The surface this binder covers, on a PadR family transcriptional regulator from a Candidatus Bathyarchaeota archaeon, is mostly helical. It joins a stretch near the target's N-terminus to one near its C-terminus, with aromatic and aliphatic side chains lying among charged ones. The binder is a helical miniprotein of 85 residues.

Target sequence: MGDAVWNSISQSFKDGLLELIILRLVNDGPSQTAKKSELTKQLAKKAGIWLSEFQVLVILKRLEKHGMLKRIPNSQIFGITAHGKEEIYDRVSQMERFIGYVKEGSP

Starting binder: MISLASLFEIFQSGEMQAFLKRKRELVRRVEEAKAKGEPADLSPREKKRLIDFLKHLLEFLARNKPGDKKLIREVEEVLKAAEKS

The predicted pose of the binder on its target:
């Protein structure tokens, strides 16, 4: 496996974590919703993750396409779906497994 | 359940990168040994841990990147090589 494959694995972990963070921020928002501009600010302020509003919108629309979020018509507000809540639980469970490997110190 | 603060830390930390670097080294040894037709230079414990990691990585990719067939196939081939070493 060359450098490109390992970079792709690393990016997949980062992409998955970013999606999970966004799902959690929406779920924790008022009425389990969040506005795109507020998510952009929260990512920067709370996580040090600097994305443009367009980059955040691309992610939100992908999560909507997969049924995890639903955009409120004629707005930039997204709400979490029942599938999105299940996905949060499942992705947390997967990530906790990898964190366990990291914390065991790897022999 | 893991907290949002922990997720922020993992996203920004170098710990995941260091972990992946260690696994990359083990994969390189498996591939080198396969190319030479020799047993891999891995202890039984290293081999078991690499196999466990690759299996969990495949589960992760199947859920999070199911459309990236090339990446999944690359990982599957290394898993097969590790299991035979």
């Amino acid at each position: 496996m060359g450098d490109a494959v390992w970079n792709s694995i690393s990016q997949s972990f980062k992409d998955g974590l970013l999606e999970l963070i966004i799902l959690r921020l929406v779920n924790d928002g008022p009425s389990q919703t969040a506005k795109k501009s507020e998510l952009t600010k929260q990512l920067a302020k709370k996580a040090g993750i600097w994305l443009s509003e367009f980059q955040v919108l691309v992610i939100l629309k992908r999560l909507e396409k997969h049924g995890m979020l639903k955009r409120i018509p004629n707005s930039q507000i997204f709400g979490i779906t029942a599938h999105g809540k299940e996905e949060i639980y499942d992705r947390v469970s997967q990530m906790e497994r990898f964190i366990g490997y990291v914390k065991e110190g790897s022999p | 359940m893991i907290s949002l603060a922990s997720l922020f830390e993992i996203f920004q930390s170098g710990e995941m990168q260091a972990f992946l670097k260690r696994k990359r080294e083990l994969v390189r040894r498996v591939e080198e040994a396969k190319a030479k037709g020799e047993p891999a230079d891995l202890s039984p414990r290293e081999k078991k841990r690499l196999i466990d990691f690759l299996k969990h990585l495949l589960e992760f990719l199947a859920r999070n990147k199911p459309g990236d067939k090339k990446l999944i196939r690359e990982v599957e081939e290394v898993l097969k090589a590790a299991e035979k070493s």

Every structure and binding effect described here is inferred by computation, and none has been observed. Each round makes substitutions in the incumbent, the best binder so far, and is judged against it.

Round 1. What do Met1→Ser and Gln17→Glu do to the starting binder?

Result: The pair is predicted to be tolerated, with no real change, so the incumbent stays. At the binder's tip, Ser1 gives up packing on target Val92 for a backbone hydrogen bond with target Glu96. In helix 2, Glu17 trades a hydrogen bond to target Ser10 for a salt bridge to target Lys14. The exchanges may simply balance.

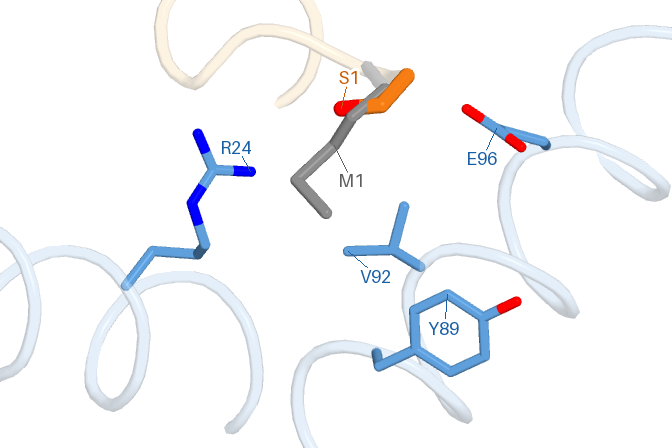
Met1→Ser near target Val92 and Glu96, with the old side chain gray, the new one orange and target residues blue. Throughout, dashed lines are the polar contacts of just the one model drawn; the text counts only contacts that most of the models share.

Round 2. How do Leu7→Ala, Phe8→Tyr and Leu61→Phe fare?

Result: They are predicted to be severely damaging. In helix 1, Ala7 touches target Leu17 in place of Leu20 and Ile21, while position 8 moves from target Ile21, Lys46 and Ala47 to Lys14, Leu17, Leu18 and Ile49. Phe61 in helix 3 reaches target Ile9. The shifts suggest that helix 1 is reseated less favorably.

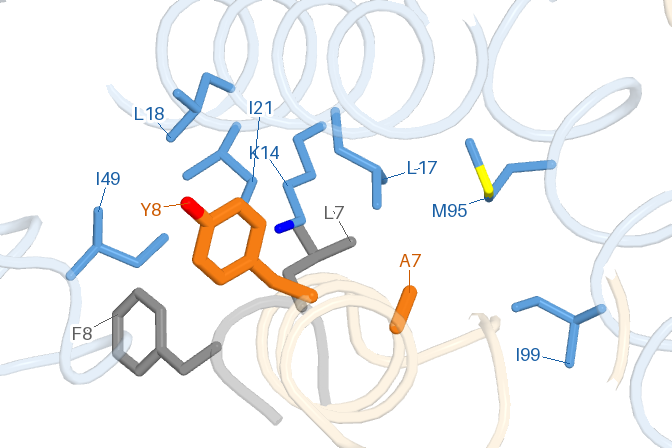
Phe8→Tyr and Leu7→Ala with target Leu17, Leu18, Ile21 and Ile49.

Round 3. What follows from Gln12→Tyr, Leu57→Tyr and Val75→Met?

Result: The prediction is heavily damaging, and the complex cannot be modelled reliably. Binder Gln12 had hydrogen-bonded to the backbone of target Ala47, Leu57 had rested on target Ile9 and Phe13, and Val75 had hardly met the target. All three side chains grow, so crowding is plausible but unproven.

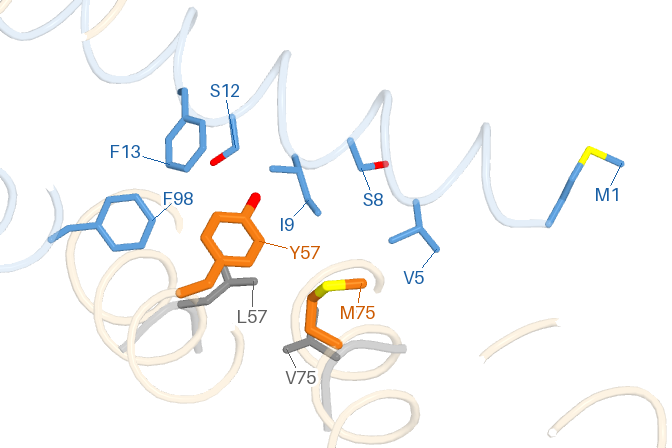
Leu57→Tyr and Val75→Met with target Met1, Ile9 and Phe13.

Round 4. How does the binder take Leu4→Arg, Val27→Trp and Arg49→Met?

Result: This set is predicted to be very damaging. Arg4 in helix 1 forms a salt bridge with target Asp28, but puts positive charge near target Arg24, where leucine had packed, and Lys46. Trp27 spreads from target Trp6 onto Val5 and Ile9, and Met49 makes a backbone hydrogen bond with target Tyr101. Repulsion may outweigh these gains, and binder Ile2 also loses its backbone hydrogen bonds.

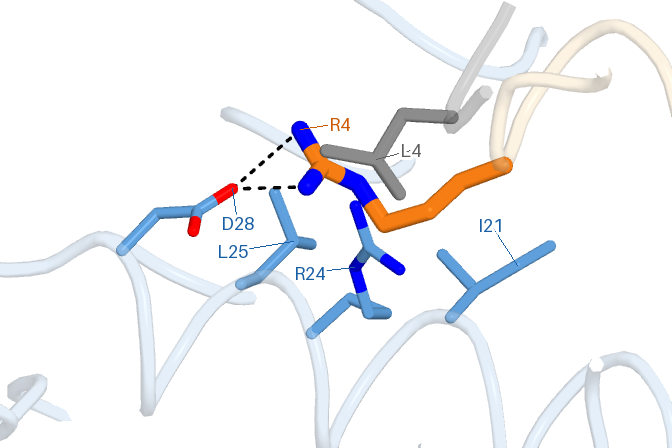
Leu4→Arg with target Ile21, Arg24, Leu25 and Asp28.

Round 5. What about Leu7→Thr, Phe19→Arg and Arg49→Lys?

Result: Together they are predicted to be strongly damaging. Thr7 leaves target Leu20 and Ile21 for Ile99. Arg19 in helix 2 loses the phenyl ring's contact with target Tyr101 and hydrogen-bonds to target Lys103 and Ser106, while Lys49 bonds to the backbone of target Glu104. Exposed polar contacts probably repay little of the lost hydrophobic packing.

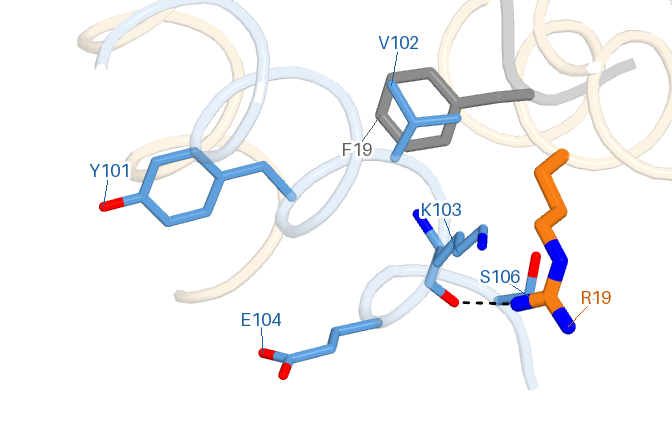
Phe19→Arg with target Tyr101, Val102, Lys103 and Ser106.

Round 6. What happens with Val27→Arg and Leu61→Tyr?

Result: The pair is predicted to be severely damaging, leaving no dependable binding arrangement. Binder Val27 had lain against target Trp6, and Leu61 had only grazed target Ser12. Both replacements are larger and more polar, which might upset the interface or the binder's own packing.

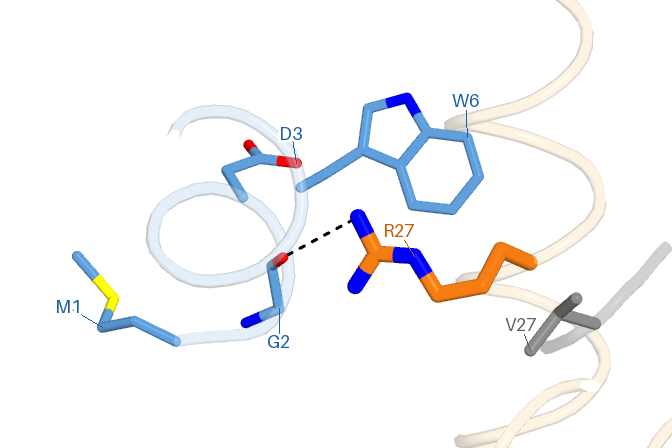
Val27→Arg with target Met1, Asp3 and Trp6.

Round 7. How do Gln17→Glu and His56→Phe perform?

Result: They are predicted to be advantageous, and both enter the new incumbent. Glu17 again pairs with target Lys14. In helix 3, Phe56 forfeits histidine's hydrogen bonds to target Arg97 and Tyr101, but still packs on them and on Phe98, and adds target Phe13 and Gln94. A nonpolar ring plausibly suits this aromatic cluster. Round 1 hints that Glu17 is not the main cause, although neither substitution is tested alone.

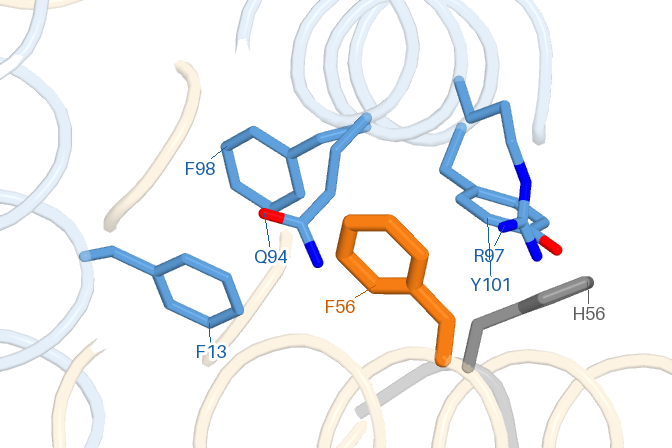
His56→Phe among target Phe13, Gln94, Arg97, Phe98 and Tyr101.

Round 8. What comes of Leu7→Met, Phe11→Ile and Arg24→Lys?

Result: This combination is predicted to be advantageous and becomes the incumbent. Met7 turns from target Leu20 and Ile21 toward Leu17, Met95 and Ile99, linking the two stretches of the site. The smaller Ile11 keeps target Lys14 and Leu17 but releases Leu18 and Ile49. Lys24 preserves the salt bridge to target Asp3 and the packing on Trp6. Methionine's flexible reach may help, though the credit belongs to the set.

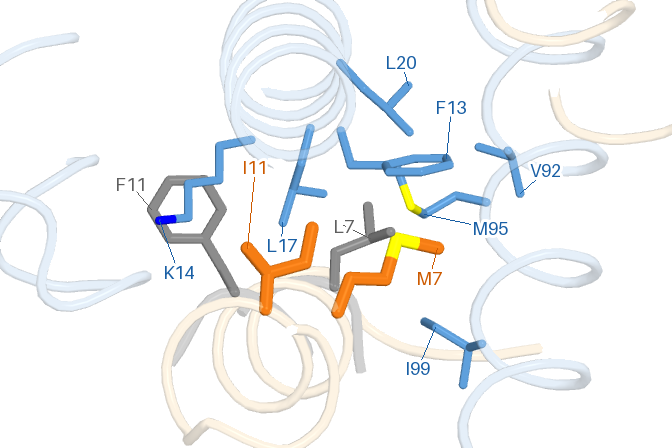
Leu7→Met and Phe11→Ile with target Lys14, Leu17, Met95 and Ile99.

Round 9. Do Met1→Ser, Leu4→Ile and Ser6→Glu make a difference?

Result: They are predicted to be tolerated, leaving matters about level, and are not kept. Ser1 again drops target Val92. Ile4 retains target Ile21 and Arg24 and adds Leu25, a conservative exchange. Neither residue at binder position 6 makes lasting contact.

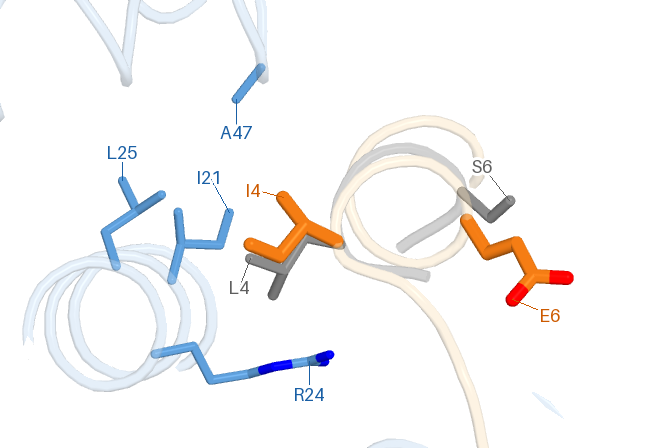
Leu4→Ile and Ser6→Glu, shown with target Ile21, Arg24 and Leu25.

Round 10. What is the effect of Glu17→Asp and Phe56→Tyr?

Result: The predicted effect is damaging. Asp17 keeps glutamate's bonds to target Ser10 and Lys14. Tyr56 keeps the ring's packing and hydrogen-bonds to the backbone of target Gln94, while binder Glu59 loses its backbone bond with that residue. Such similar contacts do not readily explain the decline.

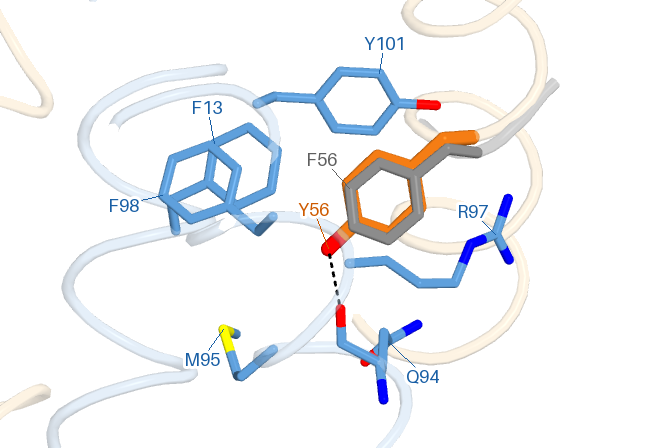
Phe56→Tyr with target Phe13, Gln94, Phe98 and Tyr101.

Round 11. How do Glu31→Asn, Phe53→Trp and Leu71→Gln turn out?

Result: These are predicted to be damaging. The shorter Asn31 loses the hydrogen bond to the backbone of target Met1. Trp53 in helix 3 holds target Tyr101 but exchanges Phe13 and Phe98 for Trp6. In helix 4, Gln71 adds hydrogen bonds to target Ser8, Ile9 and Ser12, apparently too little to offset the losses.

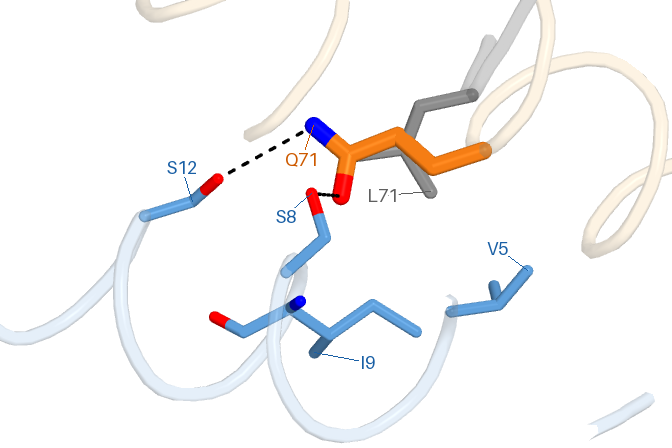
Leu71→Gln with target Ser8, Ile9 and Ser12.

Round 12. Where do Ile2→Met, Leu4→Val and Phe60→Tyr lead?

Result: The trio is predicted to be tolerated, with neither gain nor loss, and the incumbent stands. Met2 keeps target Ile99 but loses Glu96, and Val4 still meets target Ile21 and Arg24. Tyr60 in helix 3 retains its packing on target Ser12, Phe13 and Gln94, and its hydroxyl finds a partner in the Ser12 backbone.

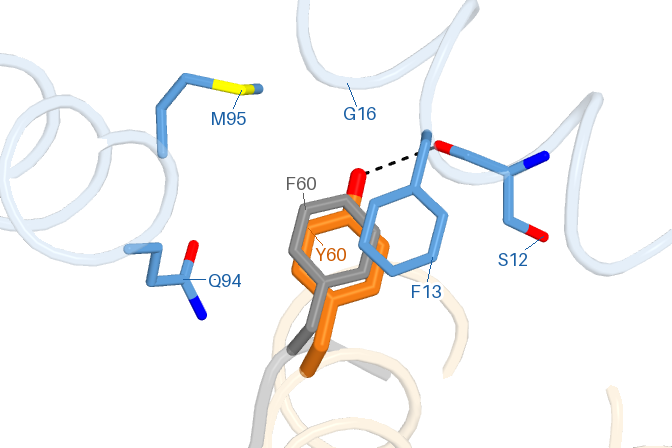
Phe60→Tyr with target Ser12, Phe13 and Gln94.

Round 13. What do Met16→Ile, Leu20→Lys and Arg22→Ser bring?

Result: These helix 2 substitutions are predicted to be damaging. Ile16 no longer reaches target Phe13. Lys20 stays on target Trp6 but swaps packing on Ile9 and Ser10 for a hydrogen bond to Asn7. Ser22 loses arginine's contacts with target Gly105 and Pro107. Thinner coverage of the target is a likely cause.

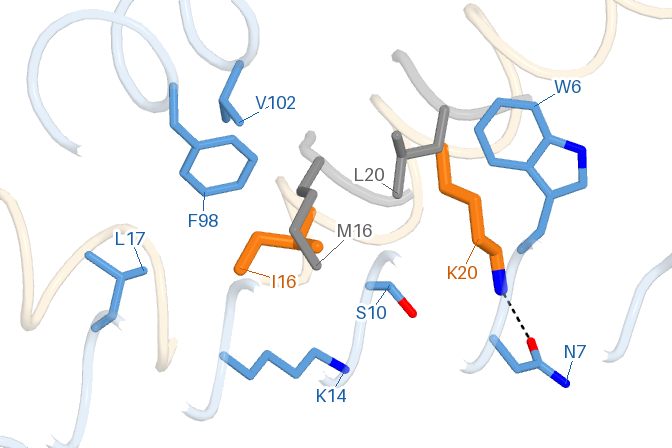
Met16→Ile and Leu20→Lys with target Trp6, Asn7, Ser10 and Phe98.

Round 14. How does the interface respond to Ile11→Ser, Glu59→Leu and Phe60→Leu?

Result: The changes are predicted to be gravely damaging, and the binder's placement becomes uncertain. Ile11 had covered target Lys14 and Leu17, Glu59 had paired with target Arg97, and Phe60 had packed on target Phe13. Removing a hydrophobic contact, a charge and a ring at once may be too much.

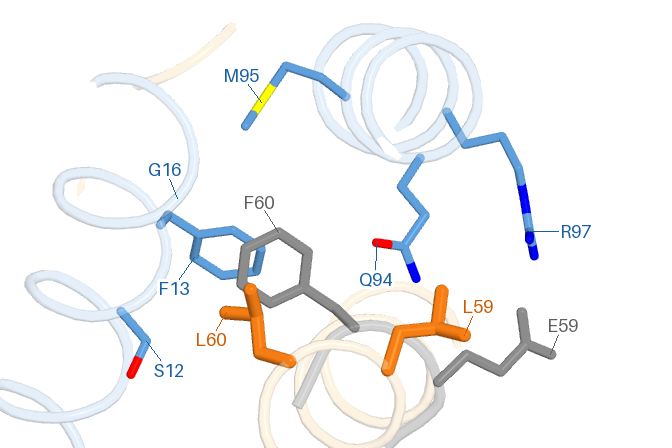
Glu59→Leu and Phe60→Leu, overlaid on the earlier pose, with target Phe13, Gln94 and Arg97.

Round 15. What results from Ile11→Trp, Leu20→Tyr and Lys23→Met?

Result: A strongly damaging effect is predicted. Trp11 extends onto target Leu18 and Ile49, Tyr20 leaves target Trp6 and Ile9 for Phe13 and Phe98, and Met23 stays on target Trp6. Binder Glu59, Lys65 and Leu71 all lose contacts, suggesting that the added bulk shifts the binder.

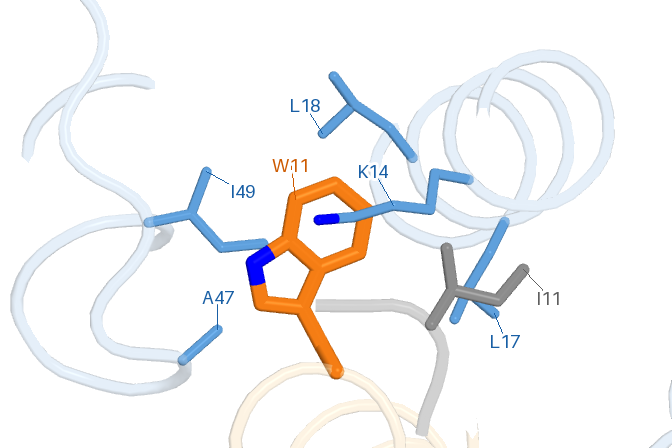
Ile11→Trp with target Lys14, Leu17, Leu18 and Ile49.

Round 16. What changes with Ser3→Ala, Leu4→Val and Glu31→Gln?

Result: The three are predicted to be advantageous and are carried forward. Ala3 brushes target Val92, Met95, Glu96 and Ile99, where serine had no stable contact. Val4 keeps target Ile21 and moves from Arg24 to Leu17 and Leu20, and Gln31 preserves the bond to the backbone of target Met1. Binder Met7 and Ile10 now reach target Phe98, so helix 1 may sit more snugly. Val4 brought no net gain with its round 12 partners, so context seems to matter.

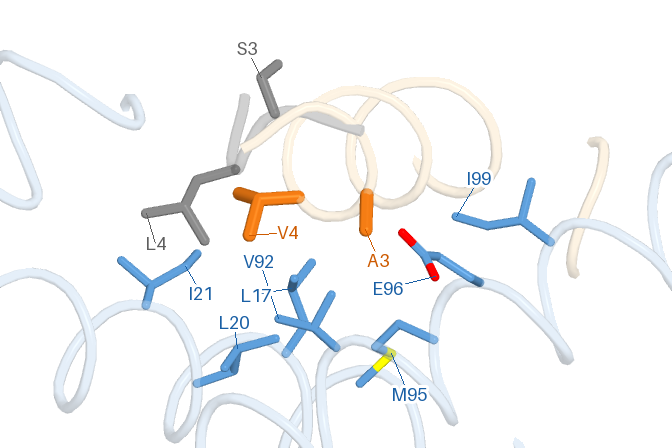
Leu4→Val and Ser3→Ala with target Leu17, Leu20, Ile21 and Met95.

Round 17. How do Glu17→Phe, Glu59→Arg and Phe60→Tyr compare with the incumbent?

Result: They are predicted to be highly damaging. Phe17 finds no lasting partner, where glutamate had just touched target Lys14. Arg59 loses both the salt bridge to target Arg97 and the backbone bond with Gln94. Tyr60 again bonds to target Ser12. Since it was tolerated in round 12, the charge reversal is a likelier culprit.

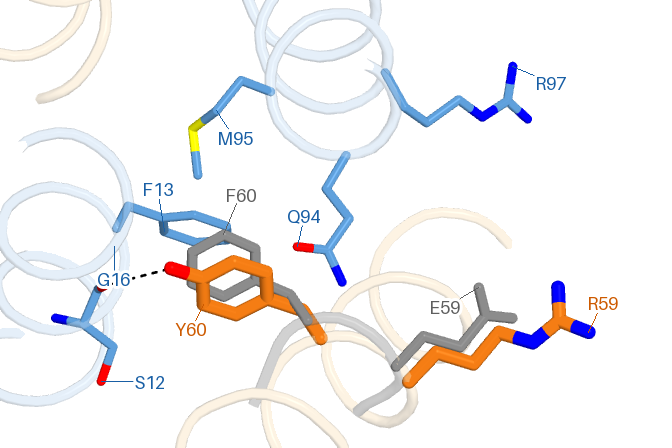
Phe60→Tyr and Glu59→Arg with target Ser12, Gln94 and Arg97.

Round 18. What do Leu20→Ile, Gln31→Arg and Leu71→Phe do?

Result: The set is predicted to be very damaging. Ile20 adds target Ile9, and Phe71 spreads from target Ser8 to Val5 and Ile9. Arg31 packs on target Met1 but loses the hydrogen bond to its backbone. These modest changes leave so large a drop unexplained.

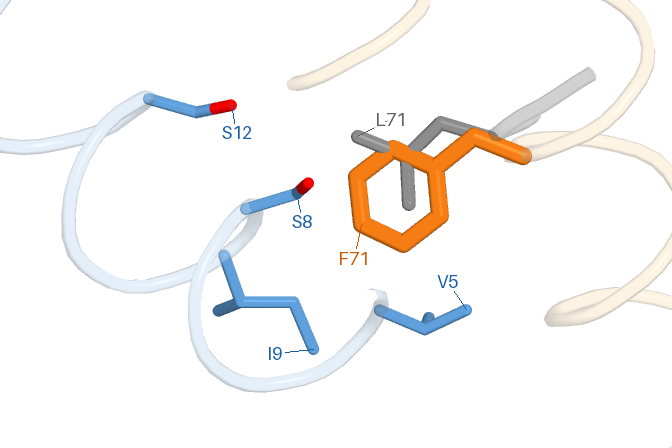
Leu71→Phe with target Val5, Ser8 and Ile9.

Round 19. What is the outcome of Phe8→Tyr, Asp52→Gly and Phe53→Lys?

Result: They are predicted to be severely damaging, with no trustworthy model of the complex. Binder Phe8 had packed on target Ile21, Ala47 and Ile49, Phe53 had lain on target Phe98 and Tyr101, and Asp52 had made little contact. Lysine brings charge to an aromatic patch and glycine may weaken helix 3, but their effects cannot be separated from tyrosine's.

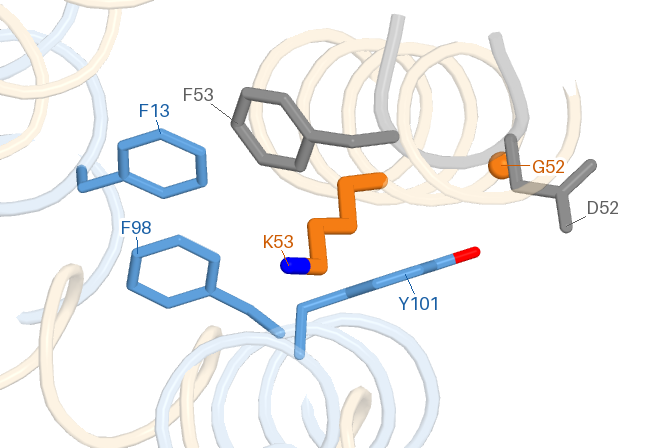
Phe53→Lys and Asp52→Gly, overlaid on the earlier pose, with target Phe13, Phe98 and Tyr101.

The best design overall comes from round 16 and includes the substitutions of rounds 7 and 8. It is predicted to be far better than the starting binder, with a confidently modelled interface.

Final binder: MIAVASMFEIIQSGEMEAFLKRKKELVRRVQEAKAKGEPADLSPREKKRLIDFLKFLLEFLARNKPGDKKLIREVEEVLKAAEKS

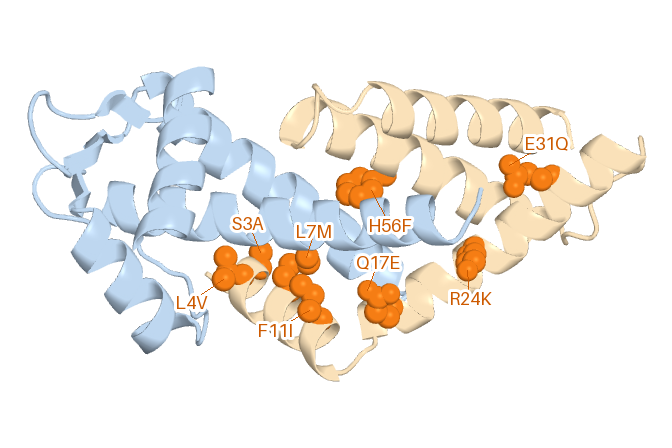
The whole final complex, with the target pale blue, the binder pale orange and the side chains that differ from the start as orange spheres.

The predictions favor a hydrophobic center, with the caution that every substitution is judged in company. Binder Phe19, Phe53, Phe56, Leu57 and Phe60 together cover target Phe13, Phe98 and Tyr101, and position 60 also accepts tyrosine. Against target Leu17, Leu20, Ile21, Met95 and Ile99, helix 1 does best with small nonpolar residues at 3 and 4, methionine at 7 and phenylalanine at 8, alongside isoleucine at 11. Binder Leu20 and Val27 supply aliphatic packing on target Trp6.

Around that center, the models favor complementary charges: binder Glu15 with target Lys103, Lys24 with target Asp3, Glu59 with target Arg97, Arg63 with target Glu87 and Asp90, and Lys65 with target Asp15. Glutamine at binder position 31 keeps a hydrogen bond to the target's N-terminal backbone. They disfavor sets that put positive charge at binder positions 4 or 59, introduce charge at 19, 20, 27 or 53, shrink position 7, or add bulk at 8, 20, 57 or 61. Extra contacts alone do not ensure better predicted binding.